A cysteine, the second in a Cys-Pro-Asn-Cys motif, marks the binding site of this target, a thioredoxin family protein from Bacteroidota. Near it lie a tyrosine, several nonpolar side chains and some positive charges. The binder is an 88-residue helical miniprotein. All structures here are predictions, and every outcome is read from computed interface scores, not from experiment.

Target sequence: MEEKEPIVIEMYYTLSCPNCRVFKQLLKDVLPQFGNKFILRMSLANSPRGMIKTMKLGIYAVPALLIDNQIVFKSVPEKAQLIDILEKF

Starting binder: GEESSESESEKILLAFLEVMAGLIAEVRKAIDEGEDDAEMIKEAIEELREAADELEKATPKYSKSFRRRIKRFKKEIDELLEKLKKKQ

The predicted pose of the binder on its target:
């Protein structure tokens, strides 16, 4: 069987970040087109763990989207840009 | 440093506790304002809970005052989740 574990998409956010809400909604609008290929994980950037991980990853602002632990977007992309990137995985 | 760095370990712990206290206050404010994404708030509460659990696992190394603060944070975090559920 070719069933694989879903690819983790991770978005770093803070609660005071309006663009983070925009990006989350964009992801919720786009991800269903890919079925179960991706799983969205939201990660708080200003928690103790988040501060350490963002420092190690070189993340200096939110929102930031990671796929396979690589920063793919540092701001809210256009819908077509997001779809194009997700199709490459 | 390890054992010879207990003062440094306490400074790191205090910094974590201060970050947690600030984030707890931020989450409480977000719930009270009622306008924020509830899913993001719930994920923030879960992150806080995980952080508190990790600190509690390290608690035997710390003073009673530090352990009491962590226990208080865990209670506050549980109250935040209840508060969020009541708002929904």

The binder's first helix lies against the target's Leu15 and the stretch from Leu44 to Met51. Its second helix runs from the target's Arg21 and Lys24, past Tyr13, to Arg49. Each step makes substitutions in the binder and is compared with the parent, the best design up to that point.

The first step is Met40Phe, in the second helix, and the predicted effect is negative. The methionine rests against the target's Tyr13, Cys20, Arg21, Lys24 and Met42, with its backbone hydrogen bonded to Tyr13. Phenylalanine keeps all this and also reaches the target's Met11, but the binder's Ala44 leaves the target's Leu44. The stiffer ring may shift the helix in this parent, which stays as it is.

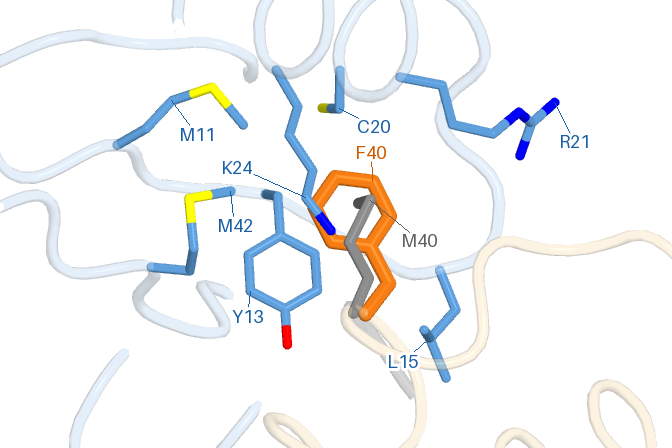
Met40Phe amid the target's Tyr13, Cys20 and Met42, with the old side chain gray, the new one orange and target residues blue. The close-ups each come from a single predicted structure, whose polar contacts are dashed; some don't hold up in repeat predictions, and the text doesn't count them.

Ile41Val, one position along, leaves the score essentially level and is not kept. Both side chains only graze the target's Leu15, so trimming a methyl group probably removes little from the interface.

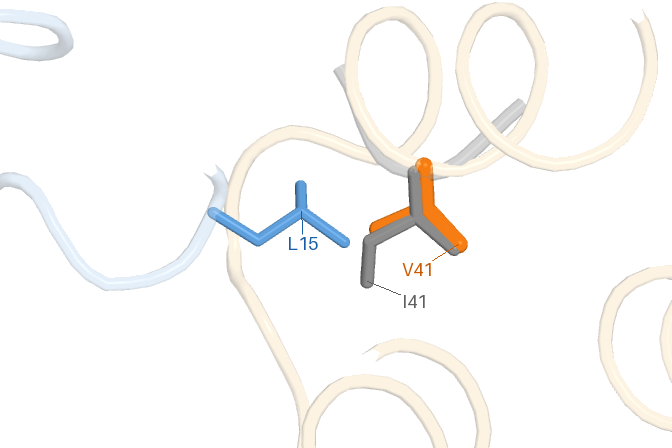
Ile41Val beside the target's Leu15.

With Glu39Met, also in the second helix, there is no clear predicted change. Methionine still lies against the target's Lys24 but cannot form the glutamate's salt bridges to Lys24 and Lys28. Meanwhile the binder's Ala30 and Asp36 settle against the target's Leu15. Either the bridges are worth little or the new packing offsets them. Glu39 remains.

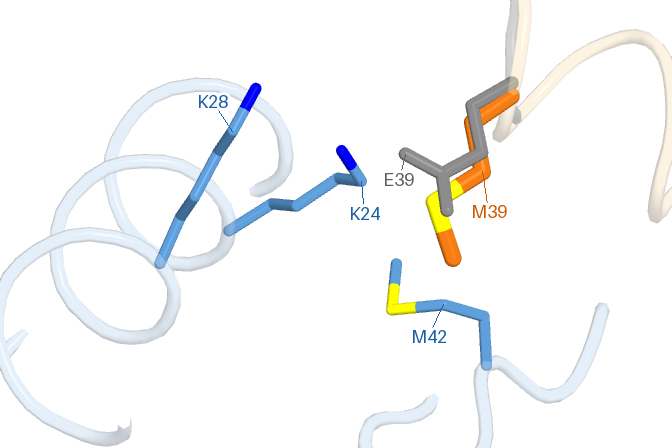
Glu39Met with the target's Lys24, Lys28 and Met42.

Glu43Ala, a turn further along, gives a predicted gain. The glutamate presses on the target's Met42, whereas alanine only brushes Met42 and Tyr13. A carboxylate held against a nonpolar surface gives up water without finding a partner, and removing that cost is a plausible explanation. This design becomes the parent.

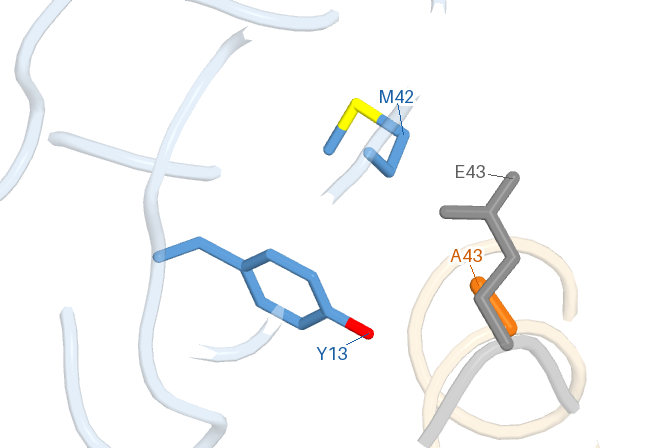
Ala43 in place of Glu43, near the target's Tyr13 and Met42.

Next door, Ala44Met brings a large predicted loss. The alanine sits against the target's Leu44 while its backbone hydrogen bonds to Tyr13. With methionine, the complex can no longer be placed reliably, so there are no new contacts to read. The helix probably passes too close to the target here to admit a long side chain, and alanine stays.

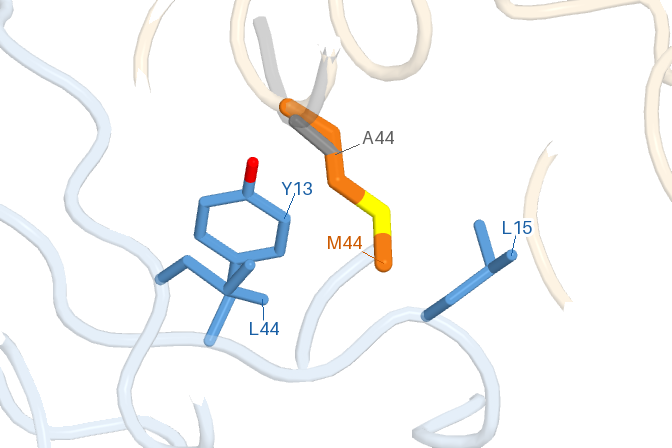
The site of Ala44Met, with the target's Tyr13, Leu15 and Leu44.

The next step combines Met40Phe, Glu50Gly and Ala51Asp, all in the second helix, and is superior by the score. Phe40 again adds the target's Met11 to the methionine's contacts. Gly50 gives up a salt bridge to the target's Arg49, but Asp51 forms one, where alanine had no lasting contact. Asp51 also lies against the target's Pro48 and hydrogen bonds to Ser47 and the Arg49 backbone. Elsewhere, the binder's Glu47 gains a backbone hydrogen bond to Arg49, Glu26 moves from the target's Asn46 to Leu15, and Glu35 loses a salt bridge to the target's Arg21.

Since Met40Phe alone was unfavorable in an earlier parent, the aspartate's network is a tempting explanation, but this step cannot divide the credit. All three substitutions are carried forward.

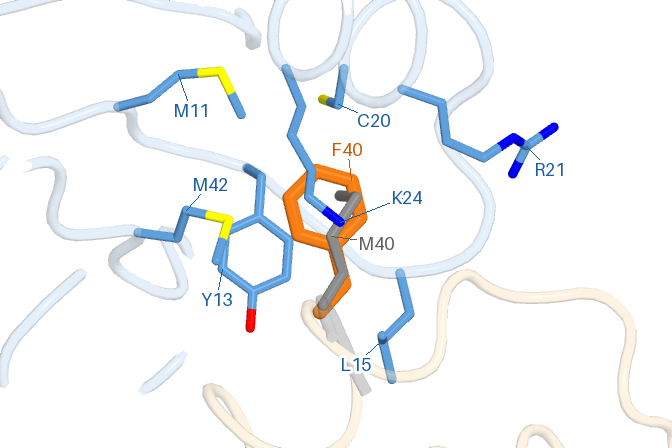
Met40Phe with the target's Met11, Tyr13, Cys20 and Met42.

Phe16Tyr and Val19Pro in the first helix, together with Ile41Met in the second, are far inferior by the score. Local contacts hardly change: position 16 stays on the target's Pro48 and Ile52, position 19 on Pro48 and Met51, and position 41 at the edge of Leu15. However, the binder's Asp37 and Glu39 stop packing against the target's Lys24, and Glu47 loses its backbone bond to Arg49. Proline lacks the amide hydrogen a helix needs, which makes it the main suspect, though it is not tested alone. The set is dropped.

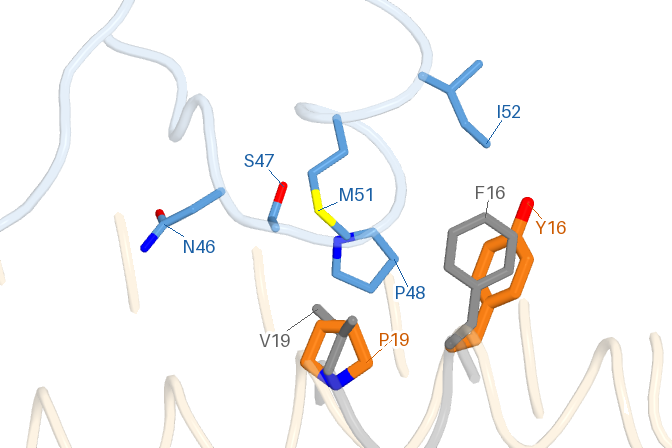
Val19Pro and Phe16Tyr facing the target's Pro48, Met51 and Ile52.

Glu35Leu, in the loop between these helices, is neutral in prediction. The glutamate has no persistent partner in this parent, and leucine merely skims the target's Ser16 and Arg21. The binder's packing on the target's Lys24 loosens and Asp51 loses its bond to Ser47, at no evident cost. The parent is unchanged.

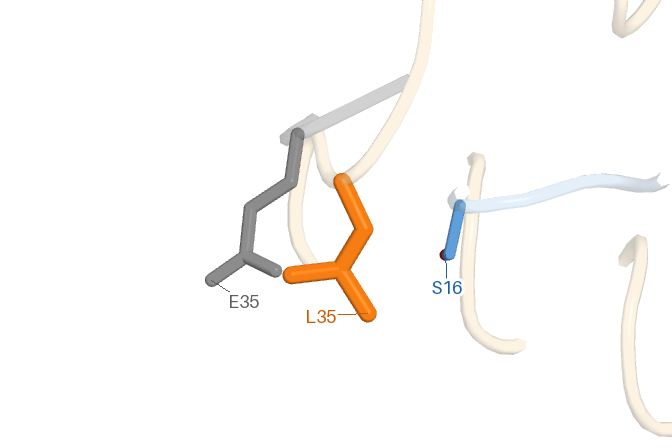
Glu35Leu near the target's Ser16.

For Glu47Pro, in the second helix, the predicted effect is strongly negative. The glutamate lies along the target's Leu44 and Ser47, hydrogen bonds to Ser47 and the Leu44 backbone, and reaches Arg49 through its own backbone. Proline holds none of these contacts, and others reshuffle, with the binder's Phe40 leaving the target's Met11. Lost polar bonds and a distorted helix probably both contribute, and the substitution is discarded.

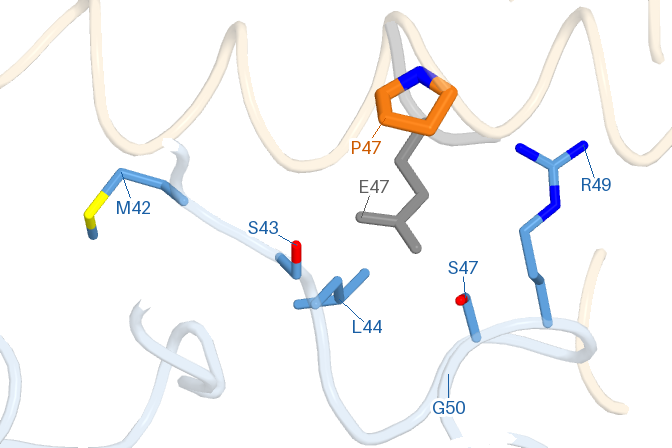
Glu47Pro with the target's Leu44, Ser47 and Arg49.

Making Phe40Val, Ile41Ser and Asp51Trp together produces a large predicted loss. No dependable arrangement of the complex emerges. Valine is presumably too short to fill the space by the target's Tyr13, serine removes a nonpolar side chain, and bulky tryptophan cannot pair with the charge of Arg49. Their separate shares are unknown, and none is kept.

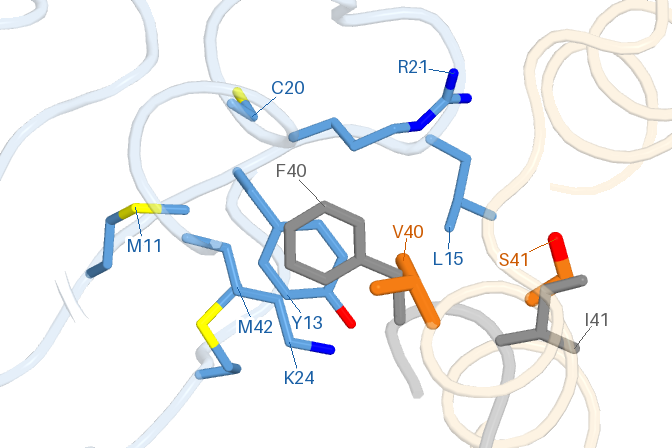
The sites of Phe40Val and Ile41Ser, with the target's Tyr13, Leu15 and Met42.

Asp51Pro, made alone, is much inferior by the score. The aspartate's contacts with the target's Ser47, Pro48 and Arg49 all vanish. The binder's Met20 also leaves Pro48, and Glu47 loses its backbone bond to Arg49. This suggests that the aspartate anchors this end of the interface, although proline may also damage the helix. Asp51 stays.

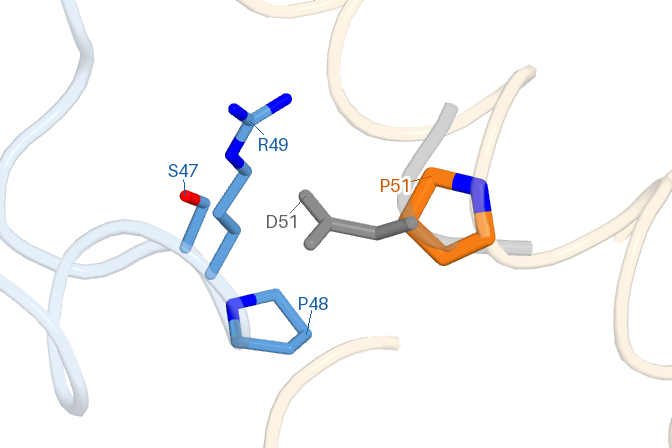
Asp51Pro next to the target's Ser47, Pro48 and Arg49.

Phe16Tyr, Ala44Pro and Asp51Ala come next, with a sharply negative predicted effect. Tyr16 keeps the target's Pro48 but loses Ile52. Pro44 touches the target's Leu15 and Leu44 but lacks the alanine's backbone bond to Tyr13. Ala51 retains only the packing on Pro48. Polar anchors thus disappear at separate points along the second helix, which could explain the result without singling out a substitution. The parent stands.

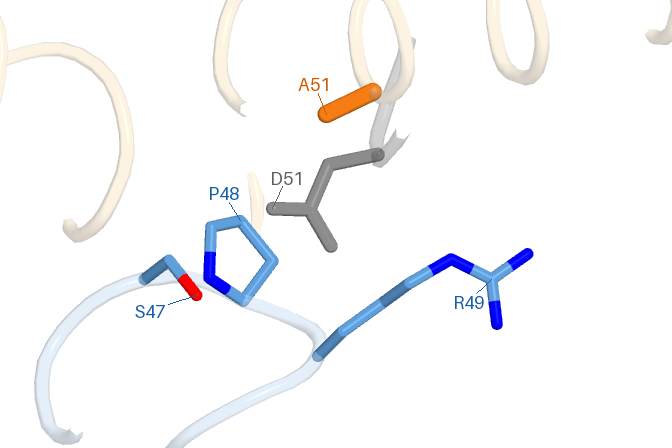
Asp51Ala with the target's Ser47, Pro48 and Arg49.

Glu47Asp shortens a side chain by one methylene, and the predicted effect is positive. Aspartate keeps the hydrogen bond to the backbone of the target's Leu44 and the bond from its own backbone to Arg49. It gives up the packing on Leu44 and Ser47 and the hydrogen bond to Ser47. Contacts alone do not explain the gain; perhaps the shorter side chain holds its bond with less crowding or less loss of freedom. This is the new parent.

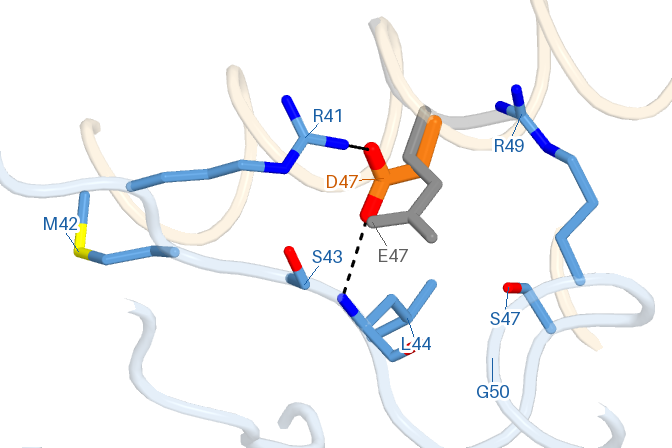
Glu47Asp near the target's Leu44, Ser47 and Arg49.

Ala30Leu, in the first helix, makes no appreciable difference to the score. Leucine reaches the target's Leu15, which alanine does not steadily touch. The binder's Ala43 also meets the target's Met42, and Ala44 meets Leu15. Added nonpolar contact is evidently no guarantee of a predicted gain, and alanine is retained.

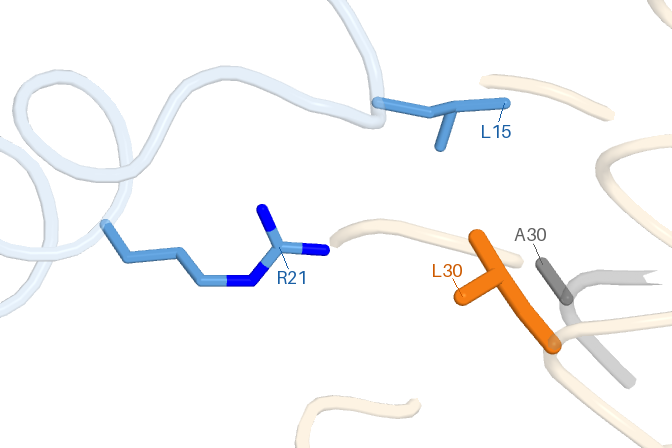
Ala30Leu with the target's Leu15 and Arg21.

A large predicted loss follows from Leu23Ile, Glu26Met and Phe40His. In the first helix, Ile23 keeps the target's Asn46 but loses Ser47, and Met26 has only glancing contact with Leu15, against which the glutamate rested. His40 keeps most of the phenylalanine's contacts but falls short of the target's Met11. Methionine did not reach Met11 either, so histidine's polarity in a largely nonpolar hollow seems a likelier problem. The other substitutions may share the blame, and all are set aside.

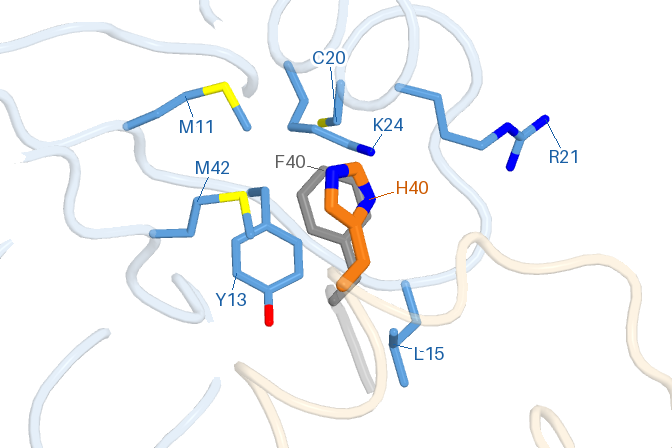
Phe40His among the target's Met11, Tyr13, Cys20 and Met42.

Ala38Pro, Glu54Asp and Ser63Ala together score about the same as the parent. Position 38, early in the second helix, and position 63, in a loop, stay clear of the target. Asp54 forms a salt bridge with the target's Arg49, which the glutamate only approached, but the binder's Asp51 loses its own. The arginine appears simply to change partners. The set is not adopted.

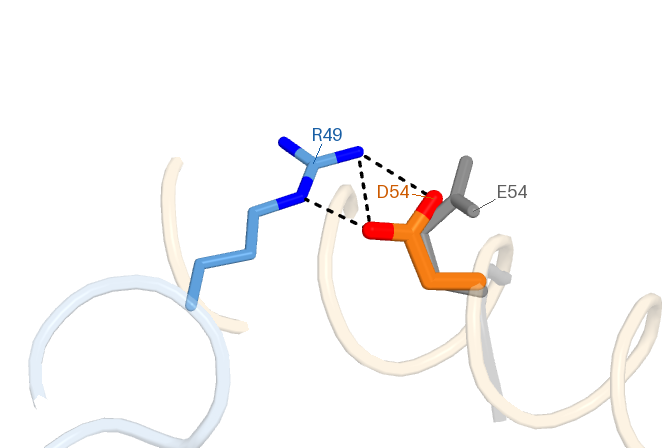
Glu54Asp beside the target's Arg49.

Leu23Asn, in the first helix, yields neither a predicted gain nor a loss. Leucine lies on the target's Asn46 and Ser47, while asparagine hydrogen bonds to the Asn46 backbone. The binder's Glu26 also bonds to Asn46, and its Leu48 meets the target's Leu44. These contacts apparently make up for the lost packing, and Leu23 stays.

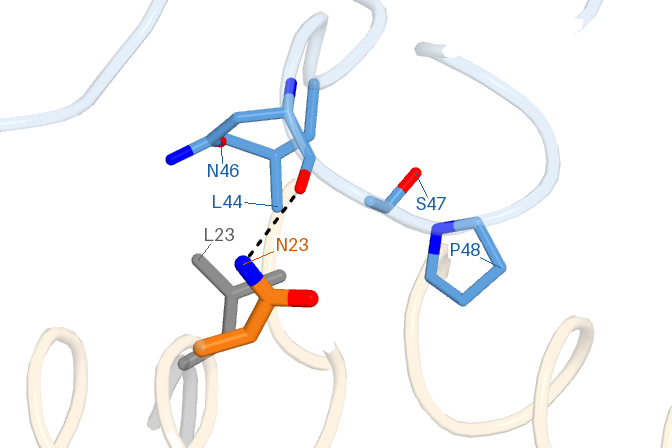
Leu23Asn with the target's Leu44, Asn46, Ser47 and Pro48.

The best design overall carries Met40Phe, Glu43Ala, Glu47Asp, Glu50Gly and Ala51Asp. It is far superior to the start by the score, and its interface is predicted with confidence.

Final binder: GEESSESESEKILLAFLEVMAGLIAEVRKAIDEGEDDAEFIKAAIEDLRGDADELEKATPKYSKSFRRRIKRFKKEIDELLEKLKKKQ

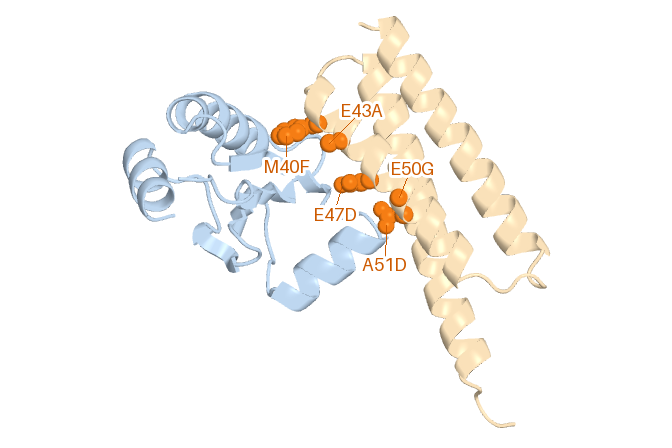
The final complex, with the target pale blue, the binder pale orange and the side chains that differ from the start as orange spheres.

For this target, the predictions favor an interface built on one face of the binder's second helix. Position 40 suits a large nonpolar side chain among the target's Tyr13, Cys20 and Met42, although phenylalanine appears in a predicted gain only with other changes. Alanine is favored at 43 and 44, where the helix passes close to Tyr13. Aspartate is favored at 47 and 51, bonding to the target's backbone and, from 51, pairing with Arg49.

In the first helix, the binder's Phe16, Val19 and Met20 supply nonpolar cover for the target's Pro48. Its Asp36, Asp37 and Glu39 meet the target's Arg21, Lys24 and Lys28, though the charge at 39 appears dispensable, and positions 23, 30, 35 and 41 tolerate some change. The predictions argue against glutamate at 43, bulk at 44 and proline within the contacting stretches of helix. Less certainly, since these came only in combinations, they also disfavor a small or polar residue at 40.